# Nanobody mutations at a helix-and-loop site on nucleoside 2-deoxyribosyltransferase

A surface rich in charged and polar groups poses a chemical problem: a binder must replace the water it displaces with suitable partners while finding enough nonpolar surface to pack against. The site examined here, on nucleoside 2-deoxyribosyltransferase from the Bacillus cereus group, combines largely charged helical residues with loops bearing aromatic and polar side chains. All structures and outcomes are computed, and no statement about binding has been tested by experiment.

Target sequence: MAYENTGAKKIYLASPFFCEEEIERVAFMEKVLREQGFDVFSPREHQFDQYELFSKEWREVVYLNDMKHLMEADMVVAIYDGEGEGSDQGTIFEVGAGIVAGKFVIVFTEKHDGINLMLTDSCHAFLKGRQEALDYDWKNLPTNYWHGGVR

Starting nanobody (VHH): QVQLQESGGGLVQAGGSLKLSCTASGLTSIIARMGWFRQIARKKREFVASINVGSGSTNYLDSVKGRFIISRDDAKNTLYLQMNSLKPEDTAVYYCAASWYGSGGYNESYYKYWGQGTQVTVSS

Here is the predicted structure of the unmutated complex.
Amino acid sequence: MAYENTGAKKIYLASPFFCEEEIERVAFMEKVLREQGFDVFSPREHQFDQYELFSKEWREVVYLNDMKHLMEADMVVAIYDGEGEGSDQGTIFEVGAGIVAGKFVIVFTEKHDGINLMLTDSCHAFLKGRQEALDYDWKNLPTNYWHGGVR
Amino acid sequence: QVQLQESGGGLVQAGGSLKLSCTASGLTSIIARMGWFRQIARKKREFVASINVGSGSTNYLDSVKGRFIISRDDAKNTLYLQMNSLKPEDTAVYYCAASWYGSGGYNESYYKYWGQGTQVTVSS
């Protein structure tokens, strides 16, 4: 029998959220994770509007708050996809931080058939497409290695 | 695309009440916060109230605290503003707004979707 964990697991959800496409994708993942009972920290829900946008103060508190929640989380779930063909640099930074901090890191993509080796050879599970995210065994968190192209 | 449609504005005597409504349609699953702003003639548009869609937490302009109540019916995707004890200085065009960010309640630049506005006129 697996060790019983009686608390809800905390997830840091790493994703870009700067356009409708990105927001719709992050909202999908927020729903999936919350329906599984996770305590999800999603940065788009926790902005600091008492500070002027892009001021030094605003940038400092956003970074520190996001890193605090990443460090407190049990897991990182990262959405690899951004607008267009690329990945968001901030999201990839957070994946790397999660790996170094010893977190269980899950990467979701619906737009890419190839992923950089630094992710494929460090992250614990890959979910390709929405059906795989829905079907994943979130209770037991099995490793699920990347089977697509590697760059 | 998110579309917002306000209703409920009108003419009211000082001390009276009005309830504004704002129905959201389209890609509403991405909305994290909704709010009300108002534009008093010849002034900048100002924040009135906001509500976080998930947590229900609210913020208010100090001058309307205790008189205005923001609320939301999640099933109907409808935002309300109950305005009580209305004063002539509350006369304005009231705008419903929505943000894909959970905060940004005070700063209009965080709101990506806006209604056309509804006129509220408070006579003395």
């Amino acid at each position: 029998m697996a060790y019983e964990n009686t608390g809800a697991k905390k997830i840091y959800l790493a994703s870009p959220f700067f356009c409708e496409e990105e927001i719709e994708r992050v909202a999908f993942m927020e729903k999936v994770l919350r329906e599984q009972g996770f305590d999800v920290f999603s940065p788009r829900e926790h902005q600091f509007d008492q500070y002027e946008l892009f001021s030094k103060e605003w940038r400092e508190v956003v970074y520190l708050n996001d890193m605090k929640h990443l460090m407190e989380a049990d897991m990182v779930v990262a959405i690899y996809d951004g607008e267009g063909e690329g990945s968001d640099q901030g999201t990839i930074f957070e994946v790397g931080a999660g790996i170094v901090a010893g977190k269980f890191v899950i990467v979701f993509t619906e737009k890419h058939d190839g992923i950089n080796l630094m992710l494929t050879d460090s992250c614990h599970a890959f979910l390709k497409g929405r059906q795989e995210a829905l079907d994943y065994d979130w209770k037991n968190l099995p490793t699920n290695y990347w089977h697509g192209g590697v760059r | 695309q998110v579309q917002l449609q306000e209703s409920g504005g009108g003419l009211v005597q000082a001390g009276g009440s009005l309830k504004l409504s704002c129905t959201a349609s389209g890609l509403t699953s991405i909305i994290a916060r909704m709010g009300w702003f108002r534009q008093i003639a010849r002034k900048k548009r100002e924040f009135v109230a906001s509500i976080n869609v998930g947590s229900g937490s609210t913020n208010y302009l100090d001058s309307v605290k205790g008189r205005f109540i923001i609320s939301r019916d999640d099933a109907k995707n409808t935002l309300y503003l109950q305005m009580n004890s209305l004063k002539p200085e509350d006369t304005a065009v009231y705008y419903c707004a929505a943000s894909w960010y959970g905060s940004g309640g005070y700063n209009e630049s965080y709101y990506k979707y806006w209604g056309q506005g509804t006129q509220v006129t408070v006579s003395s």

Numbering is sequential along each chain and follows no antibody scheme. Mutations are always in the binder, and each variant is compared with the baseline, the best design up to that point. The first baseline is the starting nanobody, for which the calculation finds no reliable placement on the target.

## 1. W100→R and Y110→D

Two CDR3 aromatics, neither with assignable contacts, become charged residues. The variant ranks worse. It also lacks a dependable pose, so there are no contacts to explain the decline.

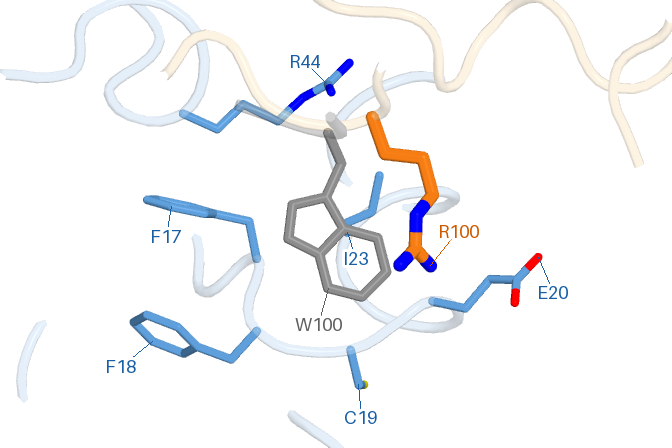
W100→R near target F17, C19, E20, I23 and R44, with the old side chain gray, the new one orange and target residues blue. Dashes in these pictures mark polar contacts in a single prediction; the discussion ignores those that don't recur across predictions.

## 2. N52→R and G102→Y

Larger side chains replace N52 in CDR2 and G102 in CDR3, whose partners are likewise unknown. The calculation disfavors the pair. Placement remains uncertain, and the two effects cannot be separated.

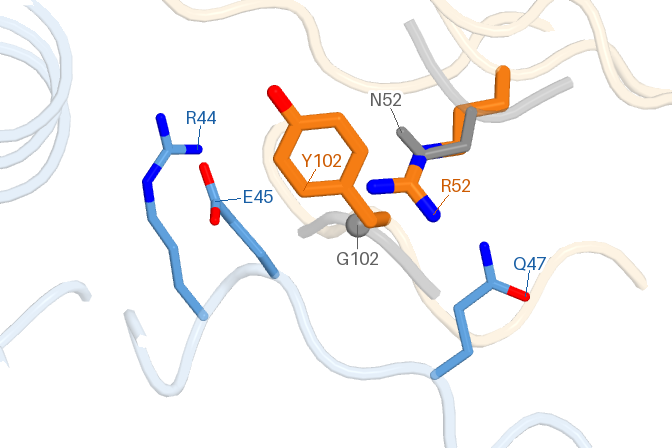
G102→Y and N52→R with target R44, E45 and Q47.

## 3. S29→L and Y110→W

S29 in CDR1 and Y110 in CDR3, still without defined contacts, gain nonpolar surface. Predicted binding is much stronger, and this variant becomes the baseline.

A credible pose now emerges. Binder L29 rests against target A27 and K31, while binder W110 packs against target Q47, F48, D49, L53 and W58 and hydrogen-bonds to the backbone of target Y51. Leucine suits the hydrocarbon portions of the helix, and indole offers the loop both a broad face and an NH donor. The pair plausibly anchors separate parts of the site, although neither mutation is isolated here.

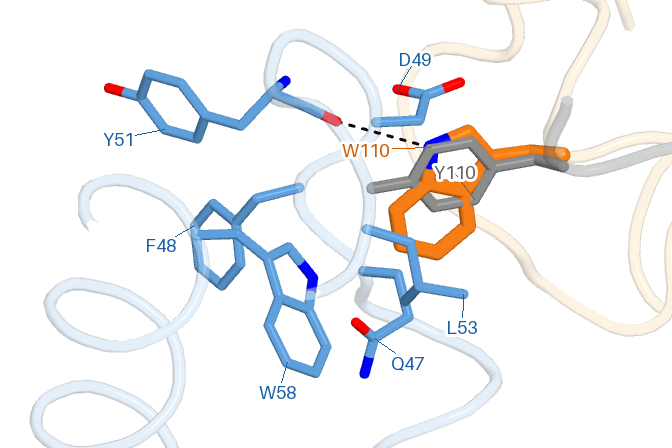
Y110→W with target Q47, F48, D49, Y51, L53 and W58.

## 4. I30→L and Y101→T

Binder I30, in CDR1, lies against target I23 and E24, and its backbone hydrogen-bonds to target R44. Y101, in CDR3, packs against target F17, R44 and Q47 and hydrogen-bonds to the F17 backbone.

The variant scores far below the baseline and has no reliable pose. Threonine is probably too short to do the tyrosine's job, though the altered branching at position 30 may also contribute.

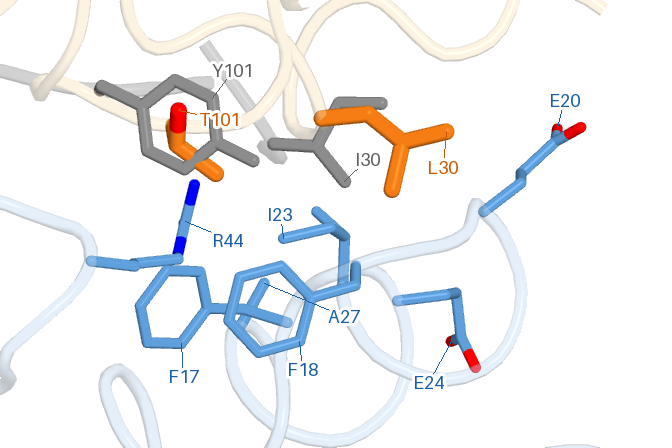
I30→L and Y101→T with target F17, I23, E24 and R44.

## 5. G102→Q and S103→L

In CDR3, G102 makes a main-chain hydrogen bond with the backbone of target R44. S103 sits against target Q47 and hydrogen-bonds to its backbone.

The modelled interaction gets much weaker, and the placement becomes uncertain. This stretch approaches the target's main chain closely, so either added bulk or loss of the serine hydroxyl could be responsible.

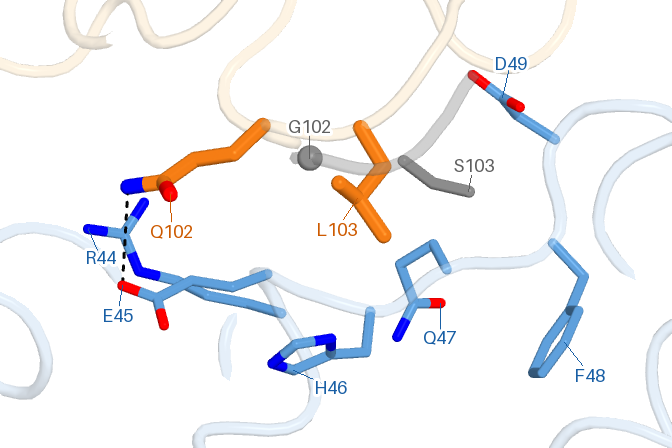
G102→Q and S103→L with target R44, E45, H46, Q47, F48 and D49.

## 6. S103→V

This variant changes only the serine that meets target Q47. It ranks far worse, with no dependable pose. Valine is only modestly larger, but it is branched and has no hydroxyl, which suggests that the position needs a compact hydrogen-bonding side chain.

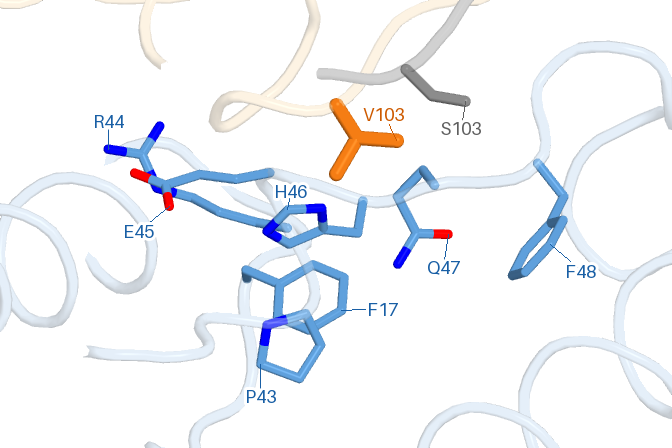
S103→V overlaid on the baseline pose, with target R44, H46, Q47 and F48.

## 7. Y101→I

Isoleucine replaces the tyrosine that bridges target F17, R44 and Q47. Predicted binding is much weaker.

I101 still meets F17 and Q47 but loses the R44 packing and the hydrogen bond to the F17 backbone. Binder W110 also loses its bond to target Y51. Hydrophobicity alone appears insufficient: the reach of the ring and its hydroxyl probably matter, consistent with variant 4.

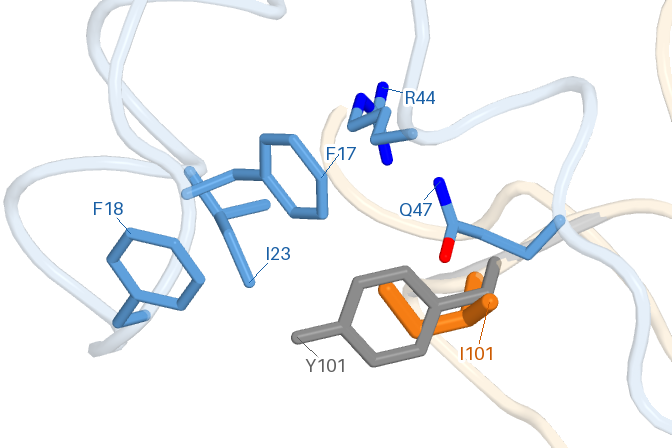
Y101→I with target F17, F18, I23, R44 and Q47.

## 8. N52→I and G104→P

Binder N52 has no persistent target contact, and G104, in CDR3, only grazes target D49. The variant scores below the baseline.

I52 finds no steady partner, and P104 brushes target Q47 and D49. Binder G102 gains a main-chain bond with Q47, and S103 gains packing and a hydrogen bond with D49, but the bond from W110 to target Y51 disappears. That loss or the rigidity of proline may outweigh the gains, and an effect of I52 cannot be excluded.

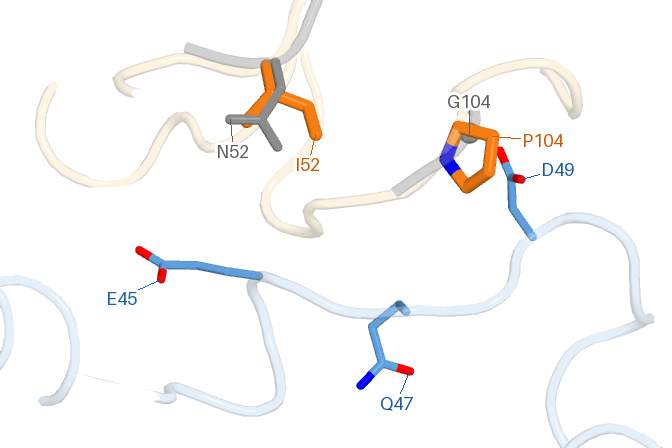
G104→P and N52→I with target E45, Q47 and D49.

## 9. L29→V

The leucine resting on target A27 and K31 is shortened by one carbon. The calculation strongly disfavors the change and no longer places the binder reliably. Valine branches closer to the backbone and probably cannot reach the helix as well, which supports a role for L29 in variant 3.

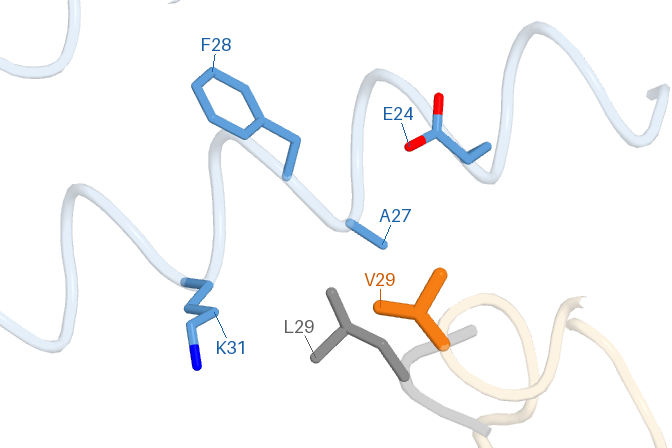
L29→V with target E24, A27, F28 and K31.

## 10. G104→E

Glutamate replaces the glycine at the edge of target D49. The modelled interaction gets stronger, and the mutation joins the baseline.

E104 itself makes only glancing contact with target Q47 and D49. Its neighbors gain more: G102 bonds to the Q47 backbone, and S103 packs against and hydrogen-bonds to D49. An acid beside an aspartate offers no charge advantage, so the benefit probably comes through loop conformation. Variant 8 gains the same contacts, but this one does so without the reported loss at W110.

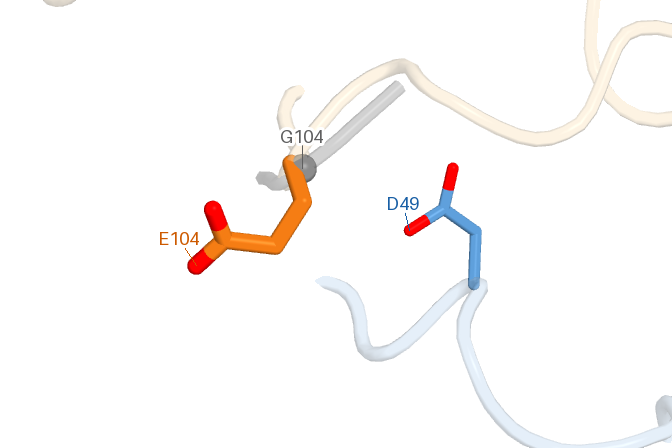
G104→E with target D49.

## 11. I30→T and Y106→R

Binder I30 contacts target I23, E24 and R44, while Y106, in CDR3, hydrogen-bonds through its backbone to target D49. The variant ranks better, and both mutations are carried forward.

T30 and R106 preserve those contacts. Binder L29 gives up target A27 but gains a backbone bond to R44, and E104 now packs against target Q50, with its charge close to that of D49. Threonine keeps isoleucine's branching while adding polarity near E24, and arginine may offset the local negative charge, although no salt bridge appears. Either mutation could account for the gain.

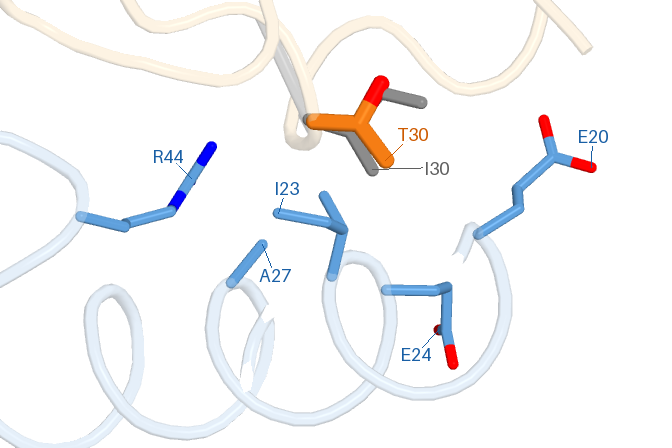
I30→T with target E20, I23, E24, A27 and R44.

## 12. L27→Y and R106→K

L27, in CDR1, lies against target E20, and R106 holds the backbone bond to target D49. Predicted binding is essentially unchanged, so the baseline stays.

Y27 packs against target E24 instead, K106 keeps the D49 bond, and binder Y113 loses a hydrogen bond to E20. Both positions seem to allow some variation, though opposing effects could cancel.

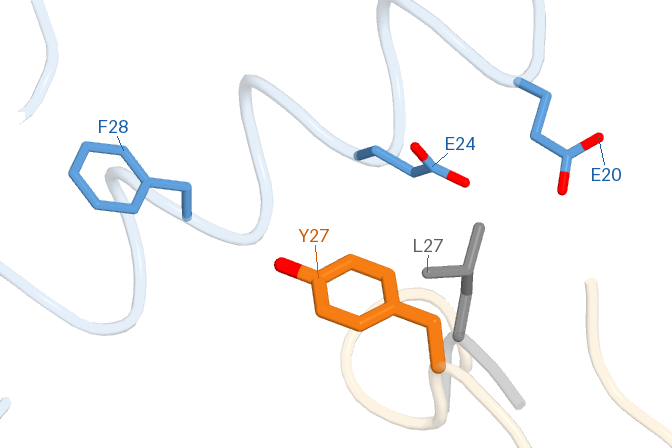
L27→Y with target E20, E24 and F28.

## 13. W100→R and R106→F

Binder W100 covers target C19, E20 and I23, and its backbone bonds to target R44. R106 is the backbone partner of target D49. The variant scores far below the baseline.

R100 forms a salt bridge with E20 and keeps the I23 and R44 contacts, but loses packing on C19 and E20. F106 only skims D49. Backbone bonds from binder Q1 to E20 and from L29 to R44 vanish, while L29 regains target A27 and E104 no longer sits close to the D49 charge. An exposed salt bridge may be a poor exchange for indole packing, but F106 could share the responsibility.

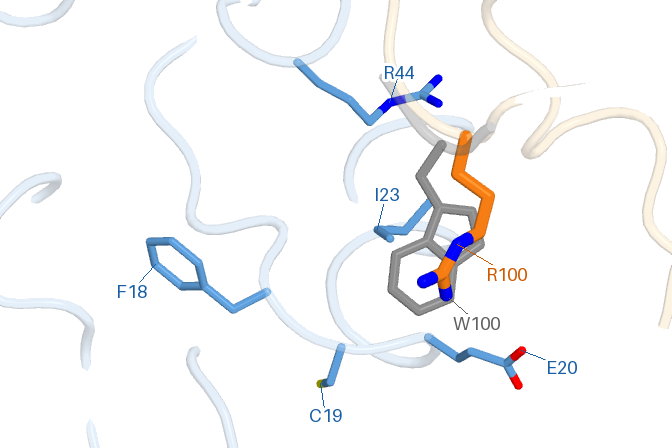
W100→R with target F18, C19, E20, I23 and R44.

## 14. A32→G

This mutation removes a CDR1 methyl group that lightly touches target R44 and E45. Predicted binding is weaker.

G32 grazes only R44. Binder L29 loses its packing on target K31, although W110 picks up target W58, a contact the current baseline lacks. Glycine may loosen CDR1 enough to unseat the leucine.

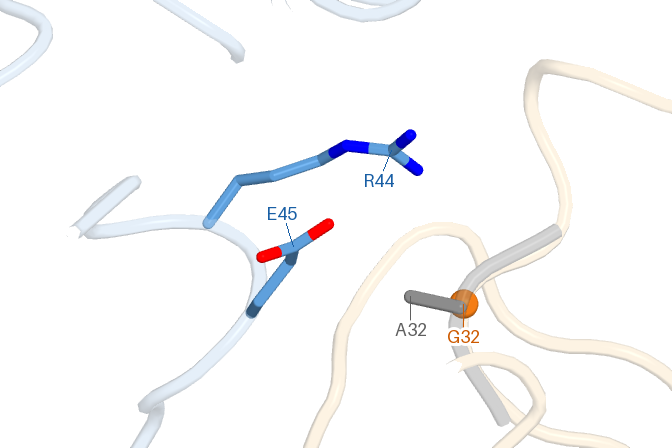
A32→G with target R44 and E45.

## 15. S103→P and R106→S

Binder S103 now packs against target Q47 and D49 and hydrogen-bonds to D49, which also engages the backbone of R106. The pair ranks far worse, and no reliable pose remains. Proline removes both the hydroxyl and the backbone NH, a likely cause given variant 6, though S106 is not tested alone.

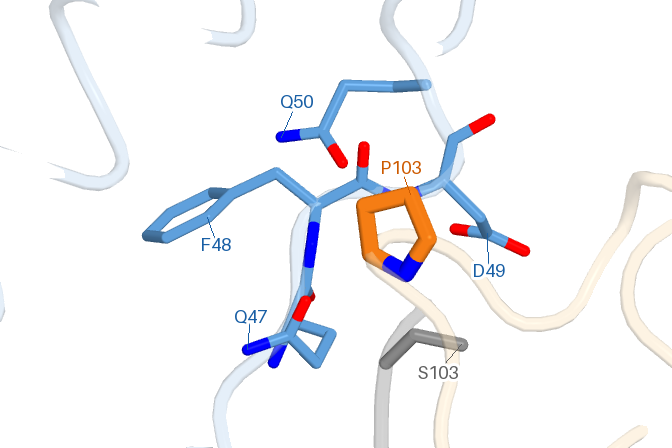
S103→P overlaid on the baseline pose, with target Q47, F48, D49 and Q50.

## 16. S103→R and Y113→W

Binder S103 lies against target Q47 and D49, and Y113, in CDR3, hydrogen-bonds to target E20. The calculation strongly disfavors this variant and cannot place it with confidence. Arginine complements D49 in charge but may be too large for the position. Loss of the Y113 hydroxyl could add to the penalty.

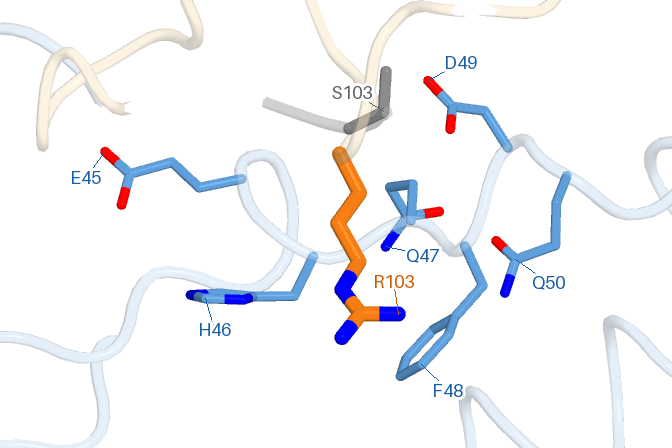
S103→R with target E45, H46, Q47, F48, D49 and Q50.

## The resulting design and what the target favors

The best design is variant 11, carrying S29→L, I30→T, G104→E, Y106→R and Y110→W. It ranks far better than the start and has a confidently predicted interface.

Final nanobody: QVQLQESGGGLVQAGGSLKLSCTASGLTLTIARMGWFRQIARKKREFVASINVGSGSTNYLDSVKGRFIISRDDAKNTLYLQMNSLKPEDTAVYYCAASWYGSEGRNESWYKYWGQGTQVTVSS

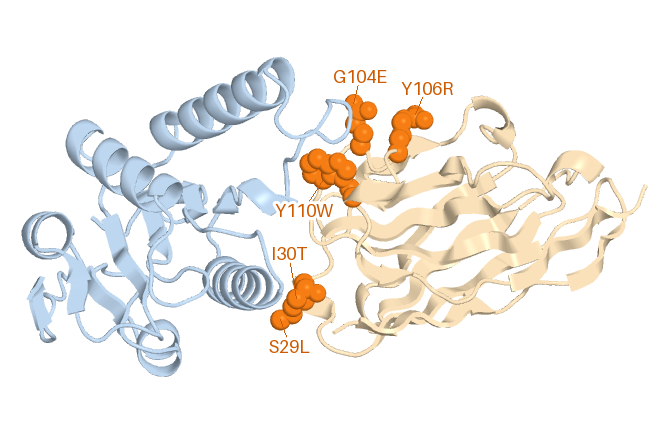
The final complex, with the target pale blue, the binder pale orange and side chains that differ from the start as orange spheres.

The predictions favor nonpolar and aromatic packing around a network of backbone hydrogen bonds. On the helical side, they favor leucine at binder position 29 against target K31, threonine at 30 against target I23 and E24, and alanine over glycine at 32. Binder W100 covers target C19, E20 and I23, while Y101 offers target F17 a ring and a hydroxyl. W110 spreads over target Q47, F48, D49 and L53. Support is most direct for L29 and Y101, each of which is tested by a single mutation.

Target R44 bonds to the backbone of binder residues 29, 30, 100 and 102, and target D49 to that of residues 104 to 107. The calculations favor keeping G102 and especially S103 in this closely fitted stretch, with glutamate over glycine at 104 and arginine or lysine at 106. Binder Q1, L27 and Y113 complete the interface at target E20.

The changes to avoid, by these predictions, are shortening L29, removing the Y101 ring and replacing S103, where every substitution tried belongs to a variant without a reliable pose. Charge matching alone is a poor guide: the variant that gains a salt bridge to target E20 ranks far worse, while the one that puts glutamate near target D49 ranks better.